Q: What is the target, and where is its site?

A: It is sirohydrochlorin ferrochelatase from Gammaproteobacteria, possibly a single domain. The site is a largely helical surface with neighbouring loops, mixing acidic and hydrophobic side chains. Every structure and binding outcome here is a prediction, not a measurement.

Q: The target sequence is: MKSLLLVAHGSRRAESNIEIATLAARLADKASGEYDIVEHAFLELADPLIPDGIERCIAKGATSVQVIPYFLARGTHVADDIPEQVAIKQAEYPDMDIRITRYLGTSDEMVDVLLTLAR

The starting antibody Fv is: VH: EVQLVESGGGLVQPGGSLRLSCAASGFSPSVPGYHWVRQAPGKGLEWVASIDINDGSTSYADSVKGRFTISADTSKNTAYLQMNSLRAEDTAVYYCARAVSRVLLYWGQGTLVTVSS VL: DIQMTQSPSSLSASVGDRVTITCRASQSISRRLAWYQQKPGKAPKLLIYSALSRFSGVPSRFSGSRSGTDFTLTISSLQPEDFATYYCQQTDSYPVTFGQGTKVEIK

Co-folded model of the target and the binder:
Amino acid sequence: MKSLLLVAHGSRRAESNIEIATLAARLADKASGEYDIVEHAFLELADPLIPDGIERCIAKGATSVQVIPYFLARGTHVADDIPEQVAIKQAEYPDMDIRITRYLGTSDEMVDVLLTLAR
Amino acid sequence: EVQLVESGGGLVQPGGSLRLSCAASGFSPSVPGYHWVRQAPGKGLEWVASIDINDGSTSYADSVKGRFTISADTSKNTAYLQMNSLRAEDTAVYYCARAVSRVLLYWGQGTLVTVSS
Amino acid sequence: DIQMTQSPSSLSASVGDRVTITCRASQSISRRLAWYQQKPGKAPKLLIYSALSRFSGVPSRFSGSRSGTDFTLTISSLQPEDFATYYCQQTDSYPVTFGQGTKVEIK
Repeated sequence: MKSLLLVAHGSRRAESNIEIATLAARLADKASGEYDIVEHAFLELADPLIPDGIERCIAKGATSVQVIPYFLARGTHVADDIPEQVAIKQAEYPDMDIRITRYLGTSDEMVDVLLTLAR
Repeated sequence: EVQLVESGGGLVQPGGSLRLSCAASGFSPSVPGYHWVRQAPGKGLEWVASIDINDGSTSYADSVKGRFTISADTSKNTAYLQMNSLRAEDTAVYYCARAVSRVLLYWGQGTLVTVSS
Repeated sequence: DIQMTQSPSSLSASVGDRVTITCRASQSISRRLAWYQQKPGKAPKLLIYSALSRFSGVPSRFSGSRSGTDFTLTISSLQPEDFATYYCQQTDSYPVTFGQGTKVEIK
């Protein structure tokens, strides 16, 4: 079974974390038939944390996990922290296929999205 | 199942040299680090050196710079610590650890180095 | 270099007690902190990484927390096998540095 894990920073503002959970639910609906499992996780400040989000995918029967960084720019979280946590989880599950996609800010569609918002 | 086995410890006089080996098996390429950490008798943990086998980068504690050299032979799944100009204060159990960056995931049993005249 | 100040240096506790060990970093390290357990005559083993995350096989009674540069390891109900020395370690930068250790002894 294929899974997606949408990863955001996390916030002390509950509303922000609900936005991420809602986005993950919408992603699950859109990905139906292609991905069997869609979860979300946070780097800090909210549950679940990234290692727990990966464990939830595995517990639901995932044979692969694709981690999607919901970040607009390549800071230390995208460059260092997320890869570190994923690599540690990969070491705990050596036969699992755990990968990190490009982060959101690198999407080819980003300029079109920004122009749409401006109009 | 991962294994780490250190070897090469022993008794050596001040100014002498030893080479420690750390034989690793069962590790994923996602665990690219080798670290050496030492512990003097009755004392805490002191980091010594590291190597990342993906890019060959190395780092050393100030207390060992210029005297110790860490290296790895990926074809043998083995890291080495060449220790030259040994001093009494280098007396310790030397642990090898496998790491992601600076997180030390798995540790060997250690090998004792005694520097004494 | 980043200094890690660990306290207490030792403590005595009974089985079933809640035990708290603290570690302070001399500068911001985000959540880049690990906790290790070392039993006498044995190598250390990783308990907690990234300040909050339990490593594989670590019992749920072990947990980590962070407030700024202050980090805490908590054992919610001490077991006989938990009598050991505990070390924190910053994972932020080289040189790698450890706290001085906390010895947890049976009361």

How do they meet?

A: Numbering runs sequentially along each chain, with HC and LC marking the binder's heavy and light chains; unmarked residues are the target's. HC V100, V103 and L105 and LC Y49 and F55 surround target I88. LC R32 and R66 form salt bridges with target D81 and E44, respectively.

Q: The first round makes HC S28T, HC S101G and LC R31N. The serines have little or no target contact, while the arginine rests against L43. Is binding lost?

A: No, it is predicted to improve, making this the current lead. HC T28 reaches P94, HC G101 has no steady contact, and LC N31 grazes E44. Threonine's extra methyl may suit the proline ring, though no replacement is tested alone.

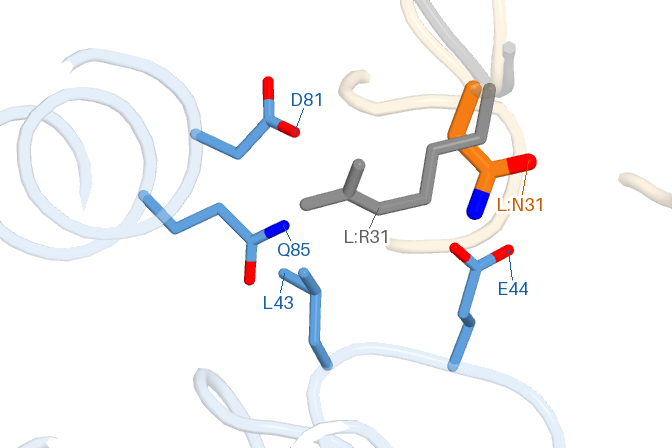
LC R31N near target L43, E44, D81 and Q85, with old side chains gray, new ones orange and target residues blue. Only one of the repeated predictions is pictured each time, with dashes for its possible hydrogen bonds; some don't hold up in repeat predictions, and the text doesn't count them.

Q: Next come HC V100H and V103P in CDR-H3. The first valine touches E84, A87 and I88, the second I88. Does the binder hold more or less avidly?

A: Much less avidly, by prediction, so the lead stays. HC H100 keeps only A87, and HC P103 shifts to E84. Both leave I88, and CDR-H1 loses Q90 and P94. The valines probably fit this hydrophobic patch better.

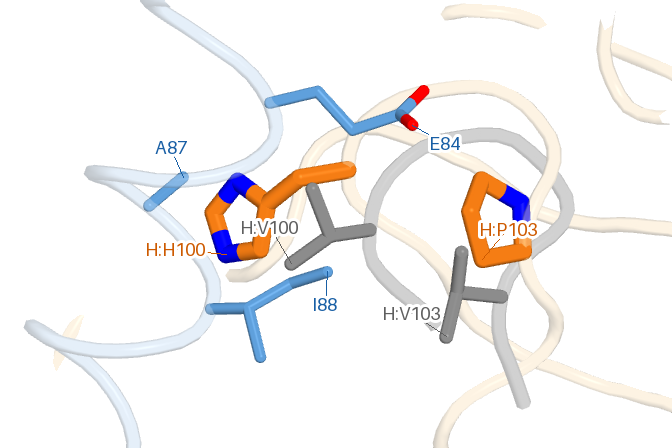
HC V100H and V103P with target E84, A87 and I88.

Q: LC S30 has no steady contact, and LC S56 hydrogen-bonds to E92 through backbone. Do LC S30F and S56N make a better or worse binder?

A: A better one in the model, and both carry forward. LC F30 lies against L43, E44, H77 and D81, while LC N56 preserves the E92 bond. The ring plausibly covers unused surface. Elsewhere, LC R32 gains a hydrogen bond to T76, and LC S50 meets Q85.

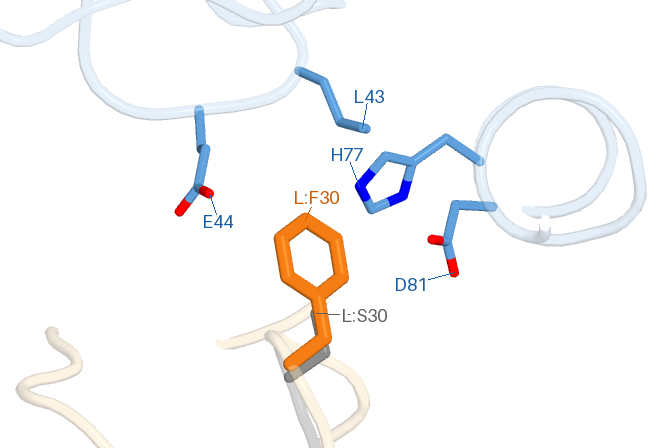
LC S30F with target L43, E44, H77 and D81.

Q: HC V100 sits on E84, A87 and I88, LC R32 bonds to T76 and D81, and LC F55 touches I88 and E92. Would you expect HC V100E, LC R32S and LC F55Y to destabilise the complex?

A: Yes, it is predicted to be greatly destabilised, and the lead stands. No reliable binding arrangement emerges. Possibly the glutamate repels E84, while serine cannot replace the salt bridge.

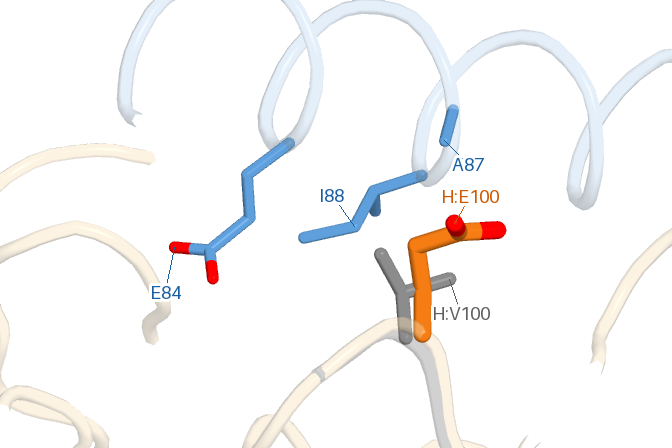
HC V100E, overlaid on the earlier design's pose, with target E84, A87 and I88.

Q: HC T28 touches P94, LC N31 brushes L43 and E44, and LC F55 covers I88 and E92. Is binding lost with HC T28V, LC N31S and LC F55Y?

A: Yes, predicted binding declines sharply, so none is kept. The model cannot place the binder confidently. LC F55Y appears in this round and the previous one, so its hydroxyl may fit poorly, but it is never isolated.

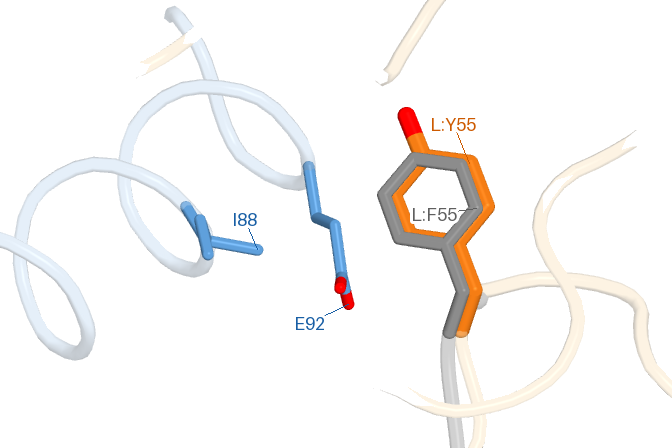
LC F55Y with target I88 and E92.

Q: HC L105 touches I88, and LC F30 spans L43, E44, H77 and D81. After HC L105I and LC F30L, is binding more or less avid?

A: Far less avid, the prediction suggests, leaving the lead unchanged. No dependable pose results. Both replacements stay hydrophobic, so shape may matter: leucine lacks the flat ring, and isoleucine branches nearer the backbone.

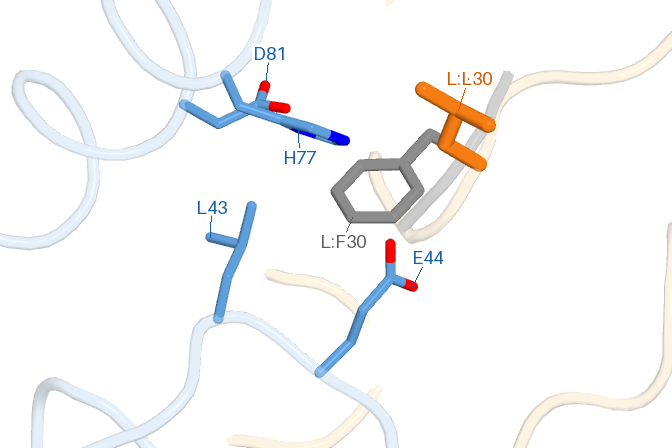
LC F30L with target L43, E44, H77 and D81.

Q: HC V31 contacts A91, LC R32 holds T76 and D81, and LC L52 meets L49. Is the binder better or worse with HC V31W, LC R32N and LC L52E?

A: Much worse, as computed, and all are dropped. The pose is uncertain, but tryptophan could crowd A91, asparagine lacks the charge to pair with D81, and glutamate is a poor partner for leucine.

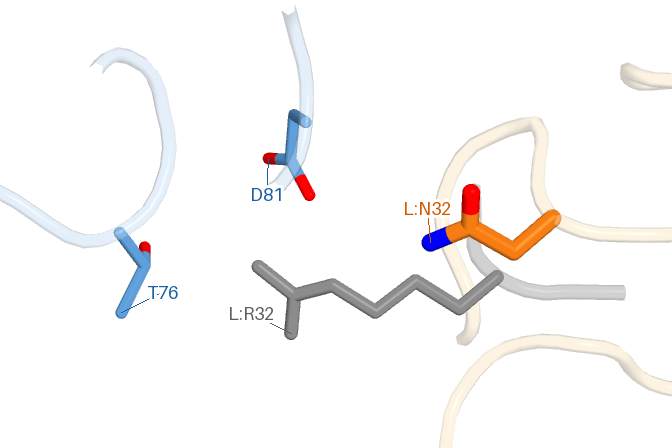
LC R32N with target T76 and D81.

Q: LC F55 lies on I88 and E92, and LC N56 has the backbone bond to E92. Would LC F55L and N56S destabilise the complex?

A: No, predicted stability stays about the same, and the current lead remains. LC L55 lets go of I88 but retains E92, and LC S56 keeps the bond. The ring seems dispensable here, and either small polar neighbour serves.

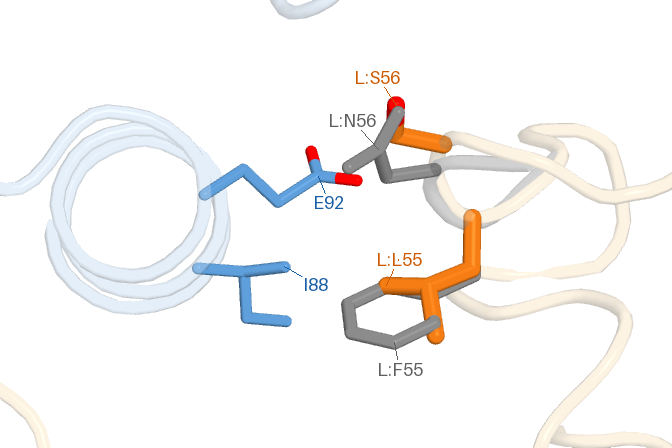
LC F55L and N56S with target I88 and E92.

Q: HC V103 now touches E84 and I88, and LC F30 occupies its patch around L43 and H77. Is binding lost with HC V103I and LC F30I?

A: Yes, modelled binding falls steeply, so neither stays. HC I103 keeps only I88, and LC I30 merely skims E44. Losing the ring's broad coverage probably contributes, and a new HC S30 hydrogen bond to A87 does not compensate.

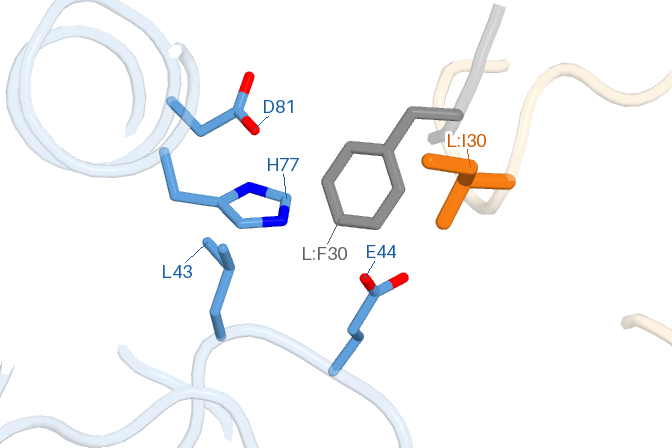
LC F30I with target L43, E44, H77 and D81.

Q: HC T28 touches P94, while HC P32 and G101 have no steady partners. With HC T28N, P32N and G101R, does it bind more or less avidly?

A: More avidly, according to the prediction, and this becomes the current lead. HC R101 forms salt bridges with D80 and E84. HC N28 keeps P94 and hydrogen-bonds to the backbone of Q90, while HC S30 bonds to that of A87. HC N32 has no steady contact. Charge pairing and the added hydrogen bonds may both help.

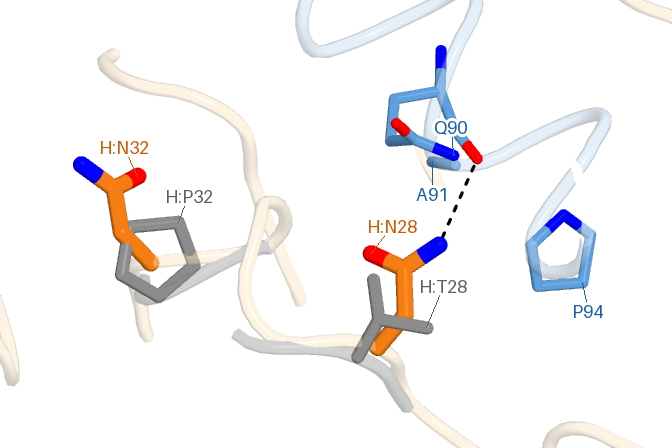
HC T28N and P32N with target Q90, A91 and P94.

Q: HC V100 touches E84, A87 and I88, HC R101 bridges D80 and E84, and LC N56 bonds to E92. Do HC V100I, HC R101G and LC N56S make it better or worse?

A: Worse, as modelled, so the lead holds. The salt bridges vanish, and HC I100 and V103 both lose E84. LC S56 keeps its bond, so the likely cost lies in CDR-H3.

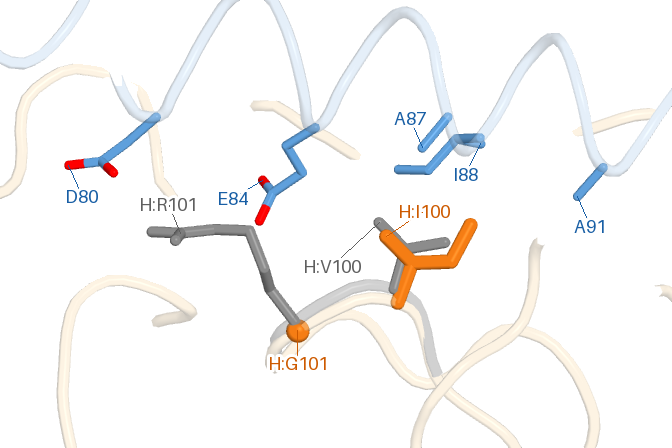
HC V100I and R101G with target D80, E84, A87, I88 and A91.

Q: LC F30 covers L43, E44, H77 and D81, LC S50 touches Q85, and LC L52 touches L49. Would LC F30W, S50G and L52I destabilise the complex?

A: Yes, it is predicted to be less stable, and none carries forward. LC W30 keeps the patch and adds a hydrogen bond to E44, and LC I52 retains L49. LC G50 loses Q85, which may matter, but the contacts do not clearly explain the decline.

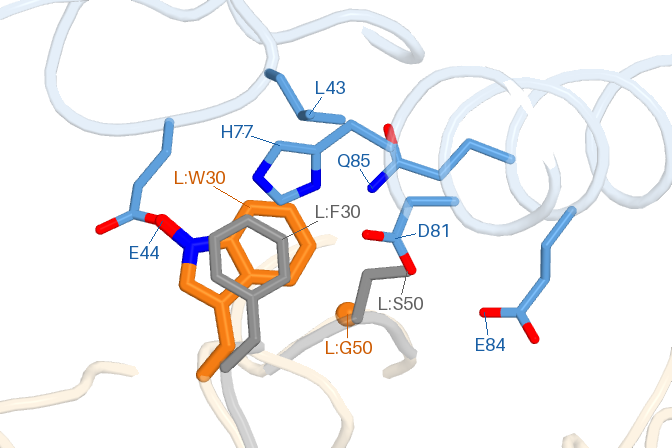
LC F30W and S50G with target L43, E44, H77, D81, E84 and Q85.

Q: HC R101 pairs with D80 and E84, framework residue LC Y49 touches P51 and I88, and LC S50 meets Q85. Is binding lost with HC R101S, LC Y49L and LC S50P?

A: Yes, predicted binding drops heavily, and the lead is retained. The salt bridges go, and LC L49 loses P51. Although LC P50 gains a backbone hydrogen bond with Q85, the rest of CDR-L2 loses contacts with target L49 and I88 and its E92 bond, suggesting the loop sits differently.

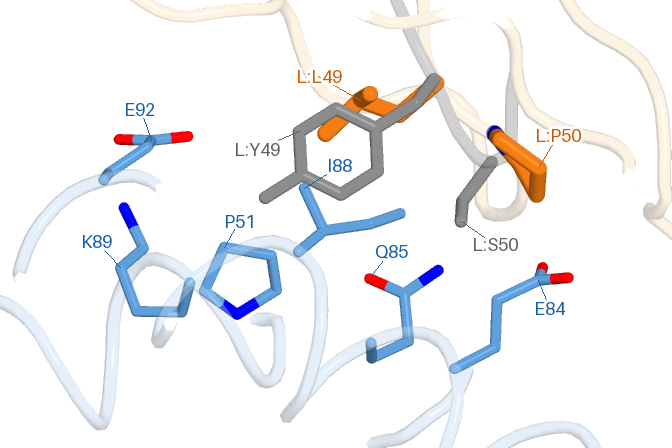
LC Y49L and S50P with target P51, E84, Q85, I88, K89 and E92.

Q: HC V100 rests on E84, A87 and I88, HC Y106 grazes A91, and LC Y49 contacts P51 and I88. After HC V100R, HC Y106F and LC Y49A, is binding more or less avid?

A: Much less avid, by prediction, so these are discarded. No trustworthy pose emerges. Arginine may be too large for the valine's place despite the nearby acids, and alanine probably leaves a gap over I88.

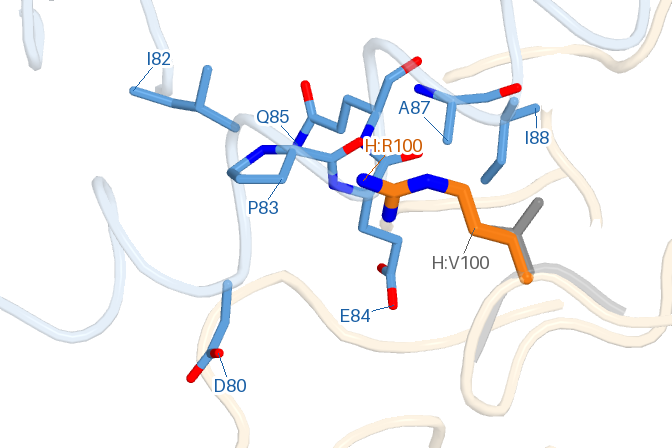
HC V100R, overlaid on the earlier design's pose, with target D80, I82, P83, E84, Q85, A87 and I88.

Q: Which design is best overall?

A: The lead from the tenth round, predicted to bind far better than the start, with a confidently modelled interface. It carries HC S28N, P32N and S101R, plus LC S30F, R31N and S56N.

Its sequence is: VH: EVQLVESGGGLVQPGGSLRLSCAASGFNPSVNGYHWVRQAPGKGLEWVASIDINDGSTSYADSVKGRFTISADTSKNTAYLQMNSLRAEDTAVYYCARAVRRVLLYWGQGTLVTVSS VL: DIQMTQSPSSLSASVGDRVTITCRASQSIFNRLAWYQQKPGKAPKLLIYSALSRFNGVPSRFSGSRSGTDFTLTISSLQPEDFATYYCQQTDSYPVTFGQGTKVEIK

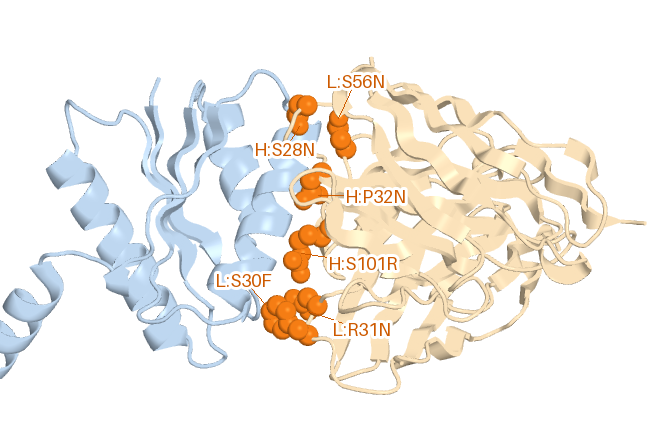
The final complex, with the target pale blue, the binder pale orange and side chains that differ from the start as orange spheres.

Q: What does this target want from a binder?

A: The predictions favor close hydrophobic packing around I88, from HC V100, V103 and L105 and LC Y49, with phenylalanine or leucine alongside at LC 55. They favor phenylalanine at LC 30 over L43 and H77, and arginines facing the acids: HC R101 at D80 and E84, LC R32 at D81, and LC R66 at E44. Small polar residues suit the edges, with HC N28 and S30 bonding to target backbone, LC S50 meeting Q85, and LC N56 at E92.

They argue against larger or charged residues at HC 100, aliphatic ones at LC 30, tyrosine at LC 55, shrinking LC Y49, and removing the arginines at HC 101 or LC 32. Since replacements always come in groups, each single-position preference remains an inference.